# A helical minibinder against a SWIM-type domain

The starting design was a 63-residue, three-helix minibinder, modelled against a SWIM-type domain-containing protein from Desulfobacterales.

Target: MTLSDNPFKELTWVDLMLWTNKRTVAAGKTFFQTKKVRQLAMTRTGGILAWVDAEEPFATRVEYNEGDLIAECTCQPLGNACIHAIAVIIEYIAHLKKQLDVPVAPPNDERFYLL

Starting design: QNNLREGRERIRSPEAIRLAEKLNRMKARVIPAYGAPNGAKGLSPEEEREADETADRLFALLQ

Modelled complex:
């Protein structure tokens, strides 16, 4: 599939609010705008992985398959998504739209073990 | 928090559709248009207030 078929690129602000809520999306946008997302990478299943610098660095993973977003984060969110997951999604979409490279995480990336 | 697929199905009434489309036009897709210049600003404070109000109206309809 071409990059134009990447499901993350088709996400809207309404989609993110439906998945979480208005406040979570606003907070995640702030983390993106203040450059809190580091070492963005793709997973071998087409998802994304990053560190998010908050009160401590959190490892965050998001998978998006056939209309279902699934997030994991070492912040241990009570629901299935947190502000860090939103920030990572926004960071990845920004990379895609600027045609910036996003490397594939190696299988031994420590973030996989932390999650 | 909900499954995204199920959430999208709640946007059914003409007014909910109109508000969702308005909000998406105001904010564009999640990230600024492809090729936007470095340092490009997001919404003005007035535009942010209008987007916030539009979101509130939309999600009130979905209750």
């Amino acid at each position: 599939m071409t990059l134009s078929d990447n499901p993350f690129k088709e996400l809207t602000w309404v989609d993110l609010m439906l998945w979480t809520n208005k406040r979570t999306v606003a907070a995640g946008k702030t983390f993106f705008q203040t450059k809190k997302v580091r070492q963005l990478a793709m997973t071998r299943t087409g998802g994304i992985l990053a560190w998010v610098d908050a009160e401590e660095p959190f490892a965050t993973r998001v998978e998006y398959n056939e209309g279902d977003l699934i997030a994991e984060c070492t912040c241990q969110p009570l629901g299935n998504a947190c502000i860090h997951a939103i920030a990572v999604i926004i960071e990845y979409i920004a990379h895609l739209k600027k045609q910036l490279d996003v490397p594939v995480a190696p299988p031994n990336d420590e973030r996989f073990y932390l999650l | 928090q909900n499954n995204l697929r199920e959430g999208r199905e709640r946007i059914r009434s003409p007014e909910a559709i109109r508000l969702a489309e308005k909000l998406n036009r105001m904010k564009a897709r999640v990230i600024p248009a492809y090729g936007a210049p470095n340092g490009a600003k997001g919404l003005s404070p007035e535009e942010e207030r209008e987007a916030d109000e539009t979101a509130d109206r939309l999600f009130a309809l979905l209750q």

The binder's first helix lay against the target's Asp15, Trp19 and the region from Tyr64 to Leu69. Its second helix crossed target Trp13 and Val14 and reached Ala94 and Lys97. Its third covered target Met17 and Leu18 and presented acidic side chains to target Lys22 and Lys29. All structures and outcomes here are model predictions, untested by experiment.

Each step mutated the best design so far and was judged against it.

## I11G/Y34W

In the binder's loops, Ile11 rested on target Leu18 and Tyr34 grazed target Lys98. Predicted binding weakened sharply. No reliable pose emerged, so contacts could not explain the loss.

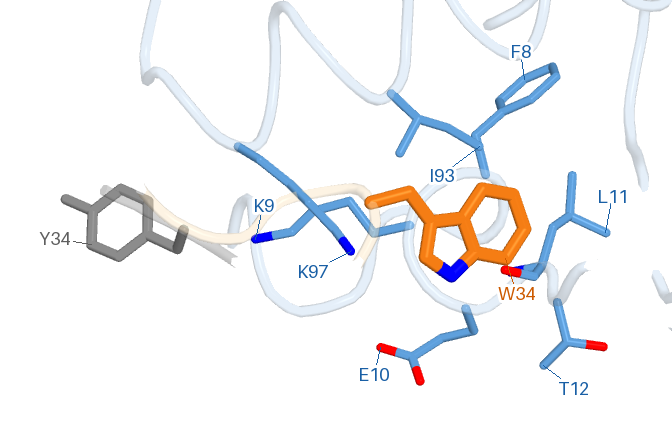
Y34W overlaid on the earlier pose near target Ile93 and Lys97, with the old side chain gray, the new one orange and target residues blue. Dashes in these pictures mark polar contacts in a single prediction; the discussion ignores those that don't recur across predictions.

## L4F/E48M

Binder Leu4 packed against target Asp15, Trp19, Tyr64 and Leu69, while Glu48 formed a salt bridge with target Lys29. The pair was a large predicted downgrade. Phe4 touched more of the target, but Met48 held no contact, and binder Asp52 lost its bridge to target Lys22. The lost charge pairing may have outweighed the added packing.

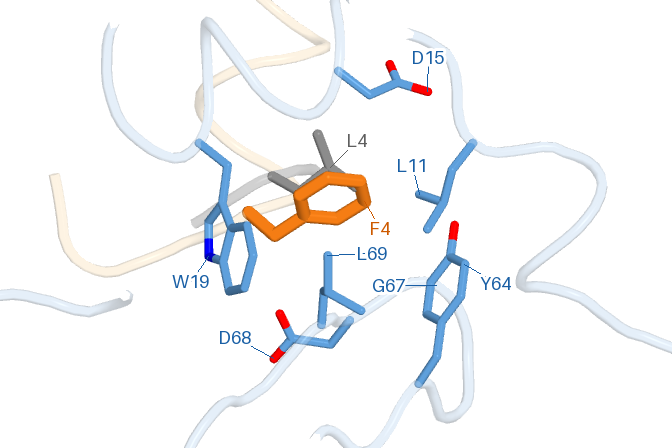
L4F with target Asp15, Trp19, Tyr64 and Leu69.

## K27Y/D52S

Binder Lys27 lay on target Trp13, hydrogen-bonding to it through the backbone, and sat close to target Lys29. Asp52 paired with target Lys22. Introducing these mutations raised predicted affinity, and both were carried forward.

Tyr27 kept the backbone bond and packed on target Trp13, Met17 and Lys29, while Ser52 hydrogen-bonded to target Lys22. Binder Val30 also gained target Phe32 and Gln33. Replacing a repelled positive charge with an aromatic ring plausibly helped, though neither mutation was tried alone.

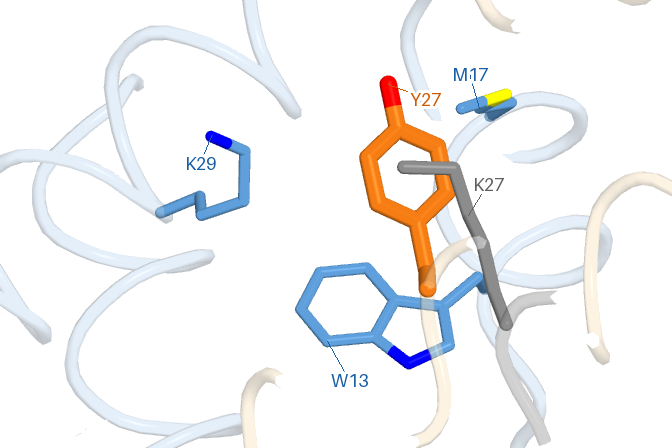
K27Y with target Trp13, Met17 and Lys29.

## I11V/K41Q

Binder Ile11 contacted target Leu18, and loop residue Lys41 brushed target Gln33. Predicted affinity was about the same afterward, and the pair was not kept. Val11 still reached target Leu18, apparently making the extra carbon dispensable, and Gln41 had no stable partner.

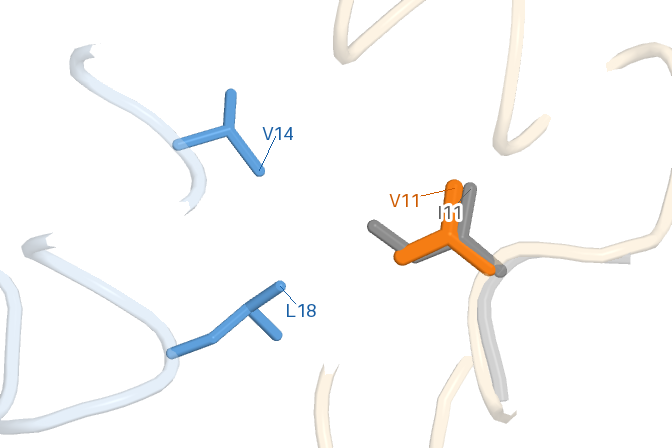
I11V with target Val14 and Leu18.

## N2V/V30L

The backbone of binder Asn2 bonded to target Asn80, and Val30 in the second helix nestled among target Trp13, Lys29, Phe32 and Gln33. The computed call was weaker binding. Val2 lost the bond, Leu30 retained only target Trp13, and binder Tyr27 left target Met17. Leucine may have fitted poorly in a space suited to compact valine.

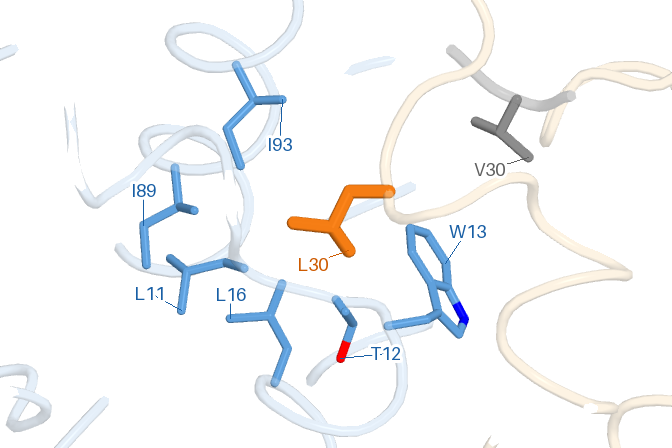
V30L near target Trp13 and Ile93, with the old binder overlaid on the new pose.

## L23V/E48R

Binder Leu23 covered target Val14 and Met17, and Glu48 paired with target Lys29. This step counted as a predicted downgrade. Val23 kept both partners, but Arg48 found none, and packing loosened at binder Tyr27 and Val30. As with methionine, removing the acid opposite a lysine was a likely cost.

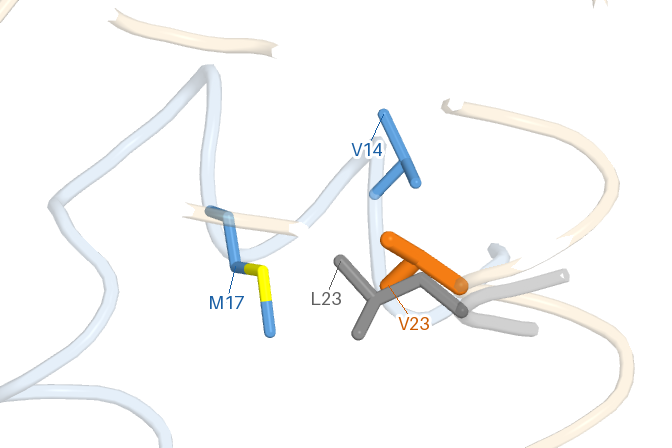
L23V with target Val14 and Met17.

## N2S/R8H/K41W/A55G

Binder Asn2 bonded to target Asn80, and Arg8 engaged target Asp15 and Tyr64. Lys41 skimmed target Gln33, and Ala55 rested on target Lys22. These mutations greatly lowered predicted affinity.

The pose shifted. Trp41 reached target Trp13 and Lys29, while binder Tyr27 lost its backbone bond to that tryptophan. Ser2 and Gly55 made only faint contact, and His8 replaced the salt bridge to target Asp15 with a hydrogen bond. Weaker charge pairing and a helix loosened by glycine could both have contributed.

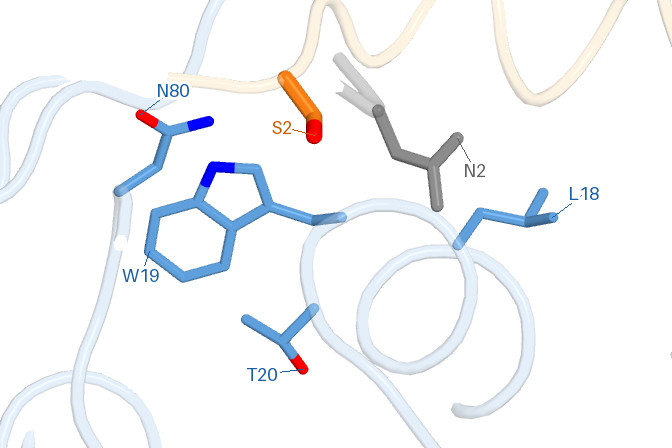
N2S with target Leu18, Trp19 and Asn80.

## N3P/P32D/K41Q/L58F

Binder Asn3 and Lys41 lightly touched target Asp68 and Gln33, respectively. Pro32 had no steady partner, and Leu58 packed on target Val14. Predicted affinity increased, and all four mutations were carried forward.

Phe58 spanned target Val14 and Leu18, the backbones of Asp32 and Gln41 bonded to target Lys98 and Gln33, and Pro3 stayed peripheral. Binder Tyr34 settled against target Phe32 and Ala94 and hydrogen-bonded to target Glu91. Fuller hydrophobic cover and removal of a proline from the second helix were plausible benefits, but the effects could not be separated.

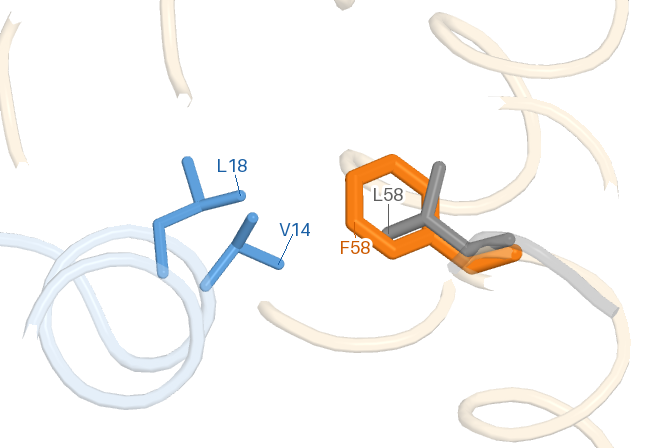
L58F with target Val14 and Leu18.

## Y27F/D56G

Binder Tyr27 contacted target Trp13, Met17 and Lys29, and Asp56 formed a salt bridge with target Lys22. Modelled binding was essentially unchanged, so neither mutation was kept. Phe27 stayed on target Trp13 but turned toward Ile90 and Ile93, and Gly56 gave up the bridge. Neither the hydroxyl nor that bridge appeared essential.

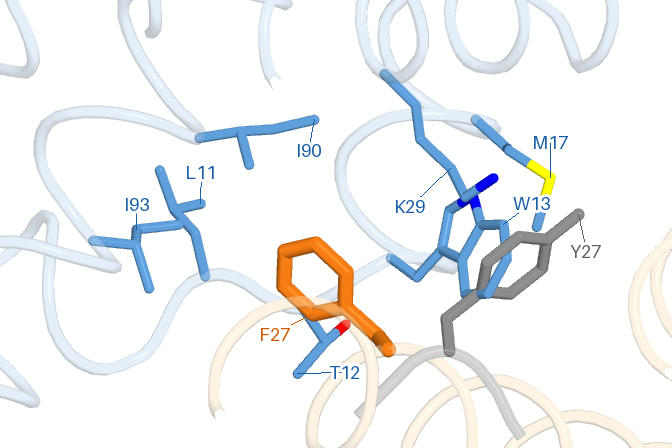
Y27F with target Trp13, Met17, Lys29, Ile90 and Ile93.

## R8N/A20L/L23M/A55E

Binder Arg8 paired with target Asp15, Ala20 and Leu23 met target Val14, and Ala55 lay on target Lys22. The set was a major predicted downgrade.

Asn8 offered target Asp15 only a hydrogen bond, though Glu55 gained a bridge to target Lys22. Leu20 and Met23 still touched target Val14, but binder Asn24 lost its bonds to the backbone of target Trp13 and Val14. Added bulk at position 20 may have pushed the helix away.

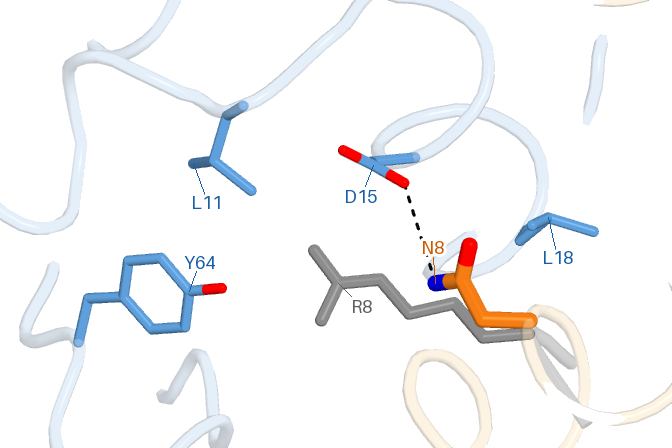
R8N with target Asp15, Leu18 and Tyr64.

## A20F/V30G

Binder Ala20 faced target Val14, and Val30 filled the space beside target Trp13 and Phe32. Introducing the pair cut predicted affinity steeply. Phe20 stayed on target Val14 and Gly30 made almost no contact. The pose moved, and binder Asn24 again lost its hydrogen bonds. Crowding at one site and a cavity at the other probably unseated the helix.

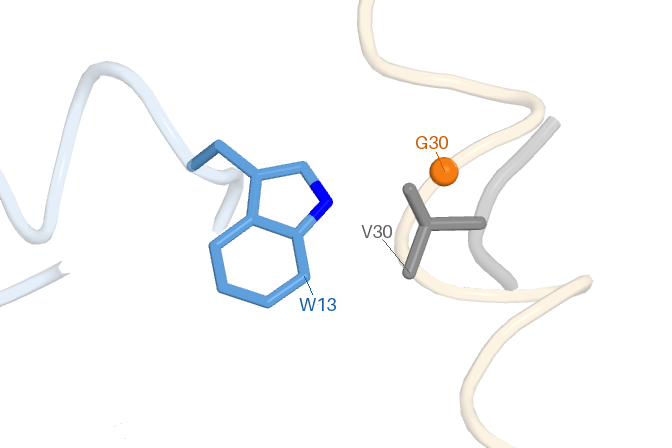
V30G beside target Trp13, with the old binder overlaid on the new pose.

## R8V/N24M/I31Y/Q41T

Binder Arg8 paired with target Asp15, and Asn24 bonded to the backbone of target Trp13 and Val14. Ile31 packed among target Trp13, Ile90, Ile93, Ala94 and Lys97, and Gln41 bonded to target Gln33. Predicted affinity fell heavily. No dependable pose was found, leaving the cause open, although valine and methionine could not have reproduced the polar contacts they replaced.

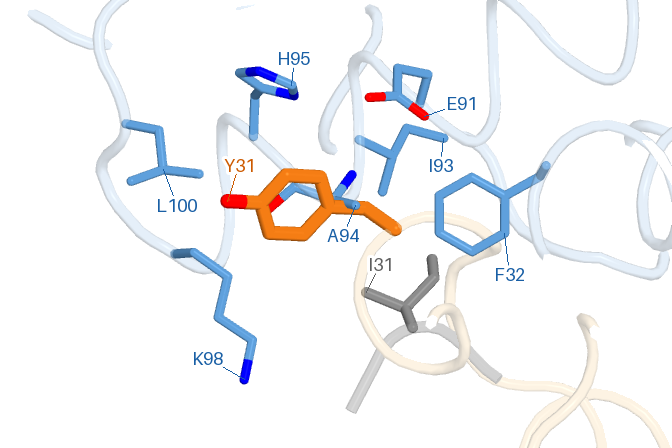
I31Y overlaid on the earlier pose near target Phe32, Ile93 and Ala94.

## L4V/Y27F

Binder Leu4 touched target Asp15 and Tyr64, and Tyr27 lay across target Trp13, Met17 and Lys29. The prediction showed little change in binding, and the pair was dropped. Val4 packed on target Asp15 and Trp19, while Phe27 again turned toward target Ile90 and Ile93. Either ring seemed able to cover the target's tryptophan.

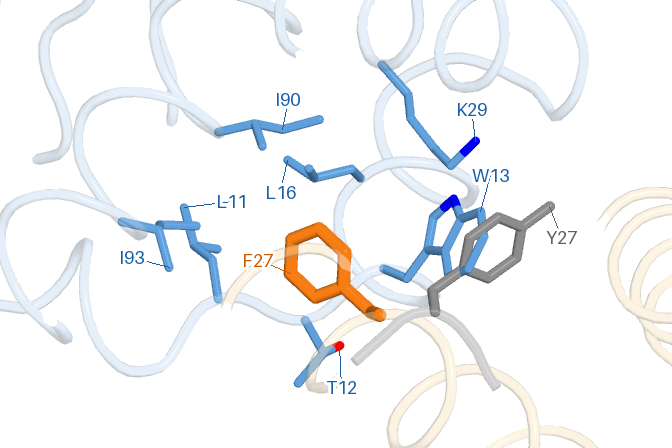
Y27F with target Trp13, Lys29, Ile90 and Ile93.

## Y34W/A55P/F58E/F59Y

Binder Tyr34 lay among target Phe32, Glu91, Ala94, Lys98 and Leu100. In the third helix, Ala55 met target Lys22, while Phe58 and Phe59 covered target Val14, Met17 and Leu18. Together these mutations were a severe predicted downgrade.

Trp34 packed much as before but lost the bond to target Glu91. Pro55 scarcely made contact, Glu58 made none, and Tyr59 left target Leu18 for Lys22. A proline within the helix and a charge facing a hydrophobic patch were likely liabilities.

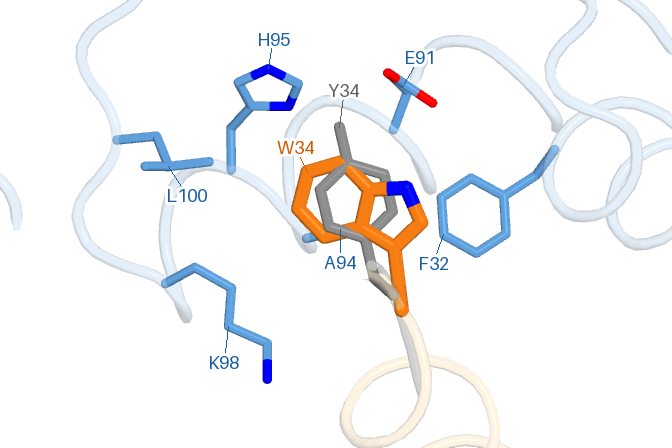
Y34W with target Phe32, Glu91, Ala94 and Lys98.

## I11L/Y34Q

Binder Ile11 by now only grazed target Val14 and Leu18, whereas Tyr34 packed broadly and bonded to target Glu91. The mutations left predicted affinity roughly level and were not kept. Leu11 made no stable contact, and Gln34 retained only target Phe32. The tyrosine's many contacts apparently contributed little.

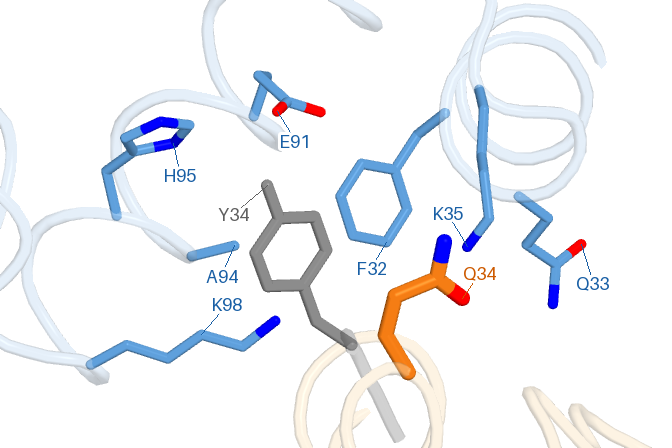
Y34Q with target Phe32, Glu91, Ala94 and Lys98.

## R5K/N24L/F58R/F59Y

Binder Arg5 bonded to the backbone of target Glu66, and Asn24 to that of target Trp13 and Val14. Phe58 and Phe59 shared target Leu18. Predicted affinity decreased drastically, and no trustworthy pose remained to show why. Losing the asparagine's amide and placing a charge on hydrophobic surface were both possible causes.

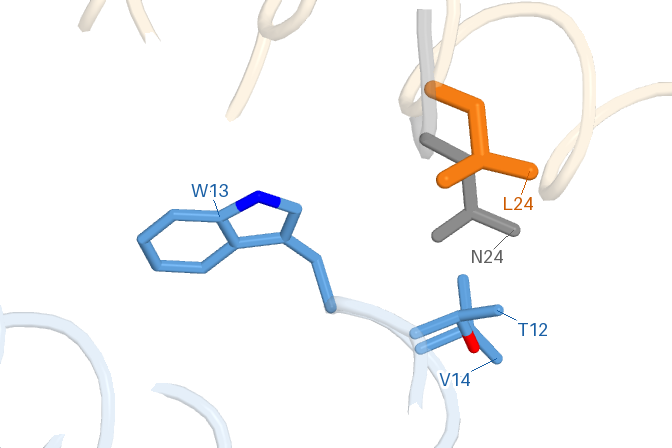
N24L overlaid on the earlier pose beside target Thr12, Trp13 and Val14.

## N2L/L4N/A20L/V30D

Binder Asn2 contacted target Gly67 and Asp68, and Leu4 touched target Asp15 and Tyr64. Ala20 faced target Val14, and Val30 sat by target Trp13 and Phe32. Computed binding was much weaker.

In a shifted pose, Leu2 reached target Asp15 and Leu18, Asn4 made only slight contact, and Asp30 paired with target Lys29. Leu20 stayed on target Val14, but binder Asn24 lost its hydrogen bonds, as with every enlargement at position 20. The new salt bridge apparently could not compensate.

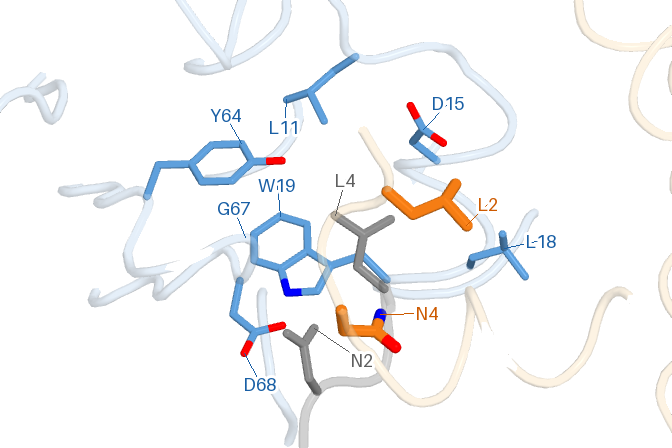
L4N and N2L with target Asp15, Leu18, Trp19, Tyr64 and Gly67.

## N2R/Q41K

Binder Asn2 bonded to the backbone of target Gly67, and Gln41 bonded through its own backbone to target Gln33. The pair was predicted to be roughly neutral and was not kept. Arg2 formed a salt bridge with target Glu66, while Lys41 had no lasting contact. These peripheral interactions seemed to be exchangeable.

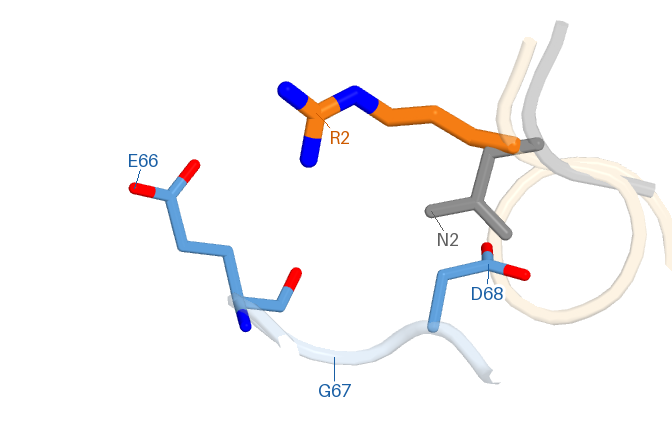
N2R with target Glu66, Gly67 and Asp68.

## R8T/Q41S

Binder Arg8 paired with target Asp15, and Gln41 bonded to target Gln33. Introducing the two mutations lowered predicted affinity. Ser41 preserved the backbone bond, but Thr8 hardly reached the target, and binder Tyr27 lost its bond to target Trp13. Since position 41 had tolerated change, the missing salt bridge was the likelier cause.

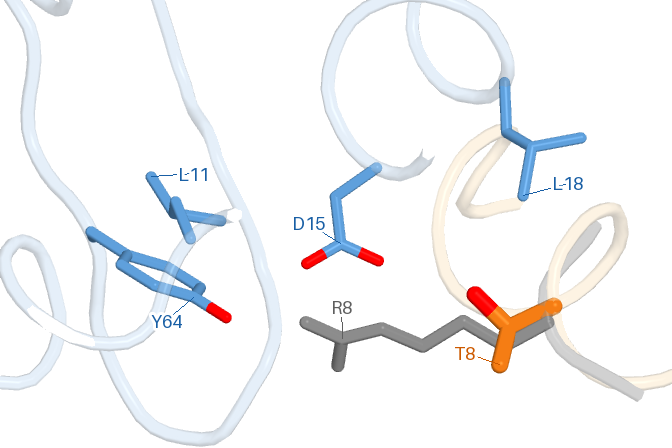
R8T with target Asp15, Leu18 and Tyr64.

## The resulting design

The best design overall carried N3P/K27Y/P32D/K41Q/D52S/L58F. It was predicted to bind far better than the start, with a confidently modelled interface.

Final design: QNPLREGRERIRSPEAIRLAEKLNRMYARVIDAYGAPNGAQGLSPEEEREASETADRFFALLQ

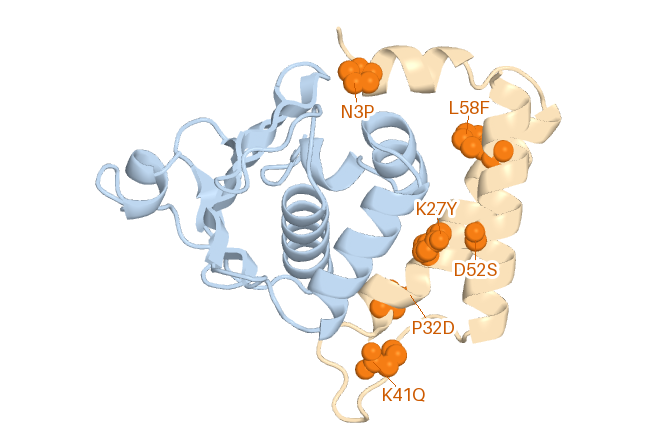
The final complex, with the target pale blue, the binder pale orange and side chains that differ from the start as orange spheres.

## What the predictions favored

Because mutations always came in groups, these preferences are inferences. The predictions favored a second helix seated closely on target Trp13 and Val14. That meant a small Ala20, Asn24 bonding to the target backbone, tyrosine or phenylalanine at 27, and compact hydrophobic Val30 and Ile31. Binder Phe58 and Phe59 suited the hydrophobic patch of target Val14, Met17 and Leu18.

Around this core, the favored charge pairs were binder Arg8 with target Asp15 and binder Glu48 with target Lys29. Every variant that replaced either fared worse. Binder positions 2, 4, 11, 34, 41 and 56 each tolerated some change.

The predictions argued against bulk at binder position 20, a hydrophobic residue at 24, a positive charge at 27, replacing Val30, glycine or proline at 55, and any charge at 58. New contacts did not rescue variants that pulled Asn24 off the target backbone.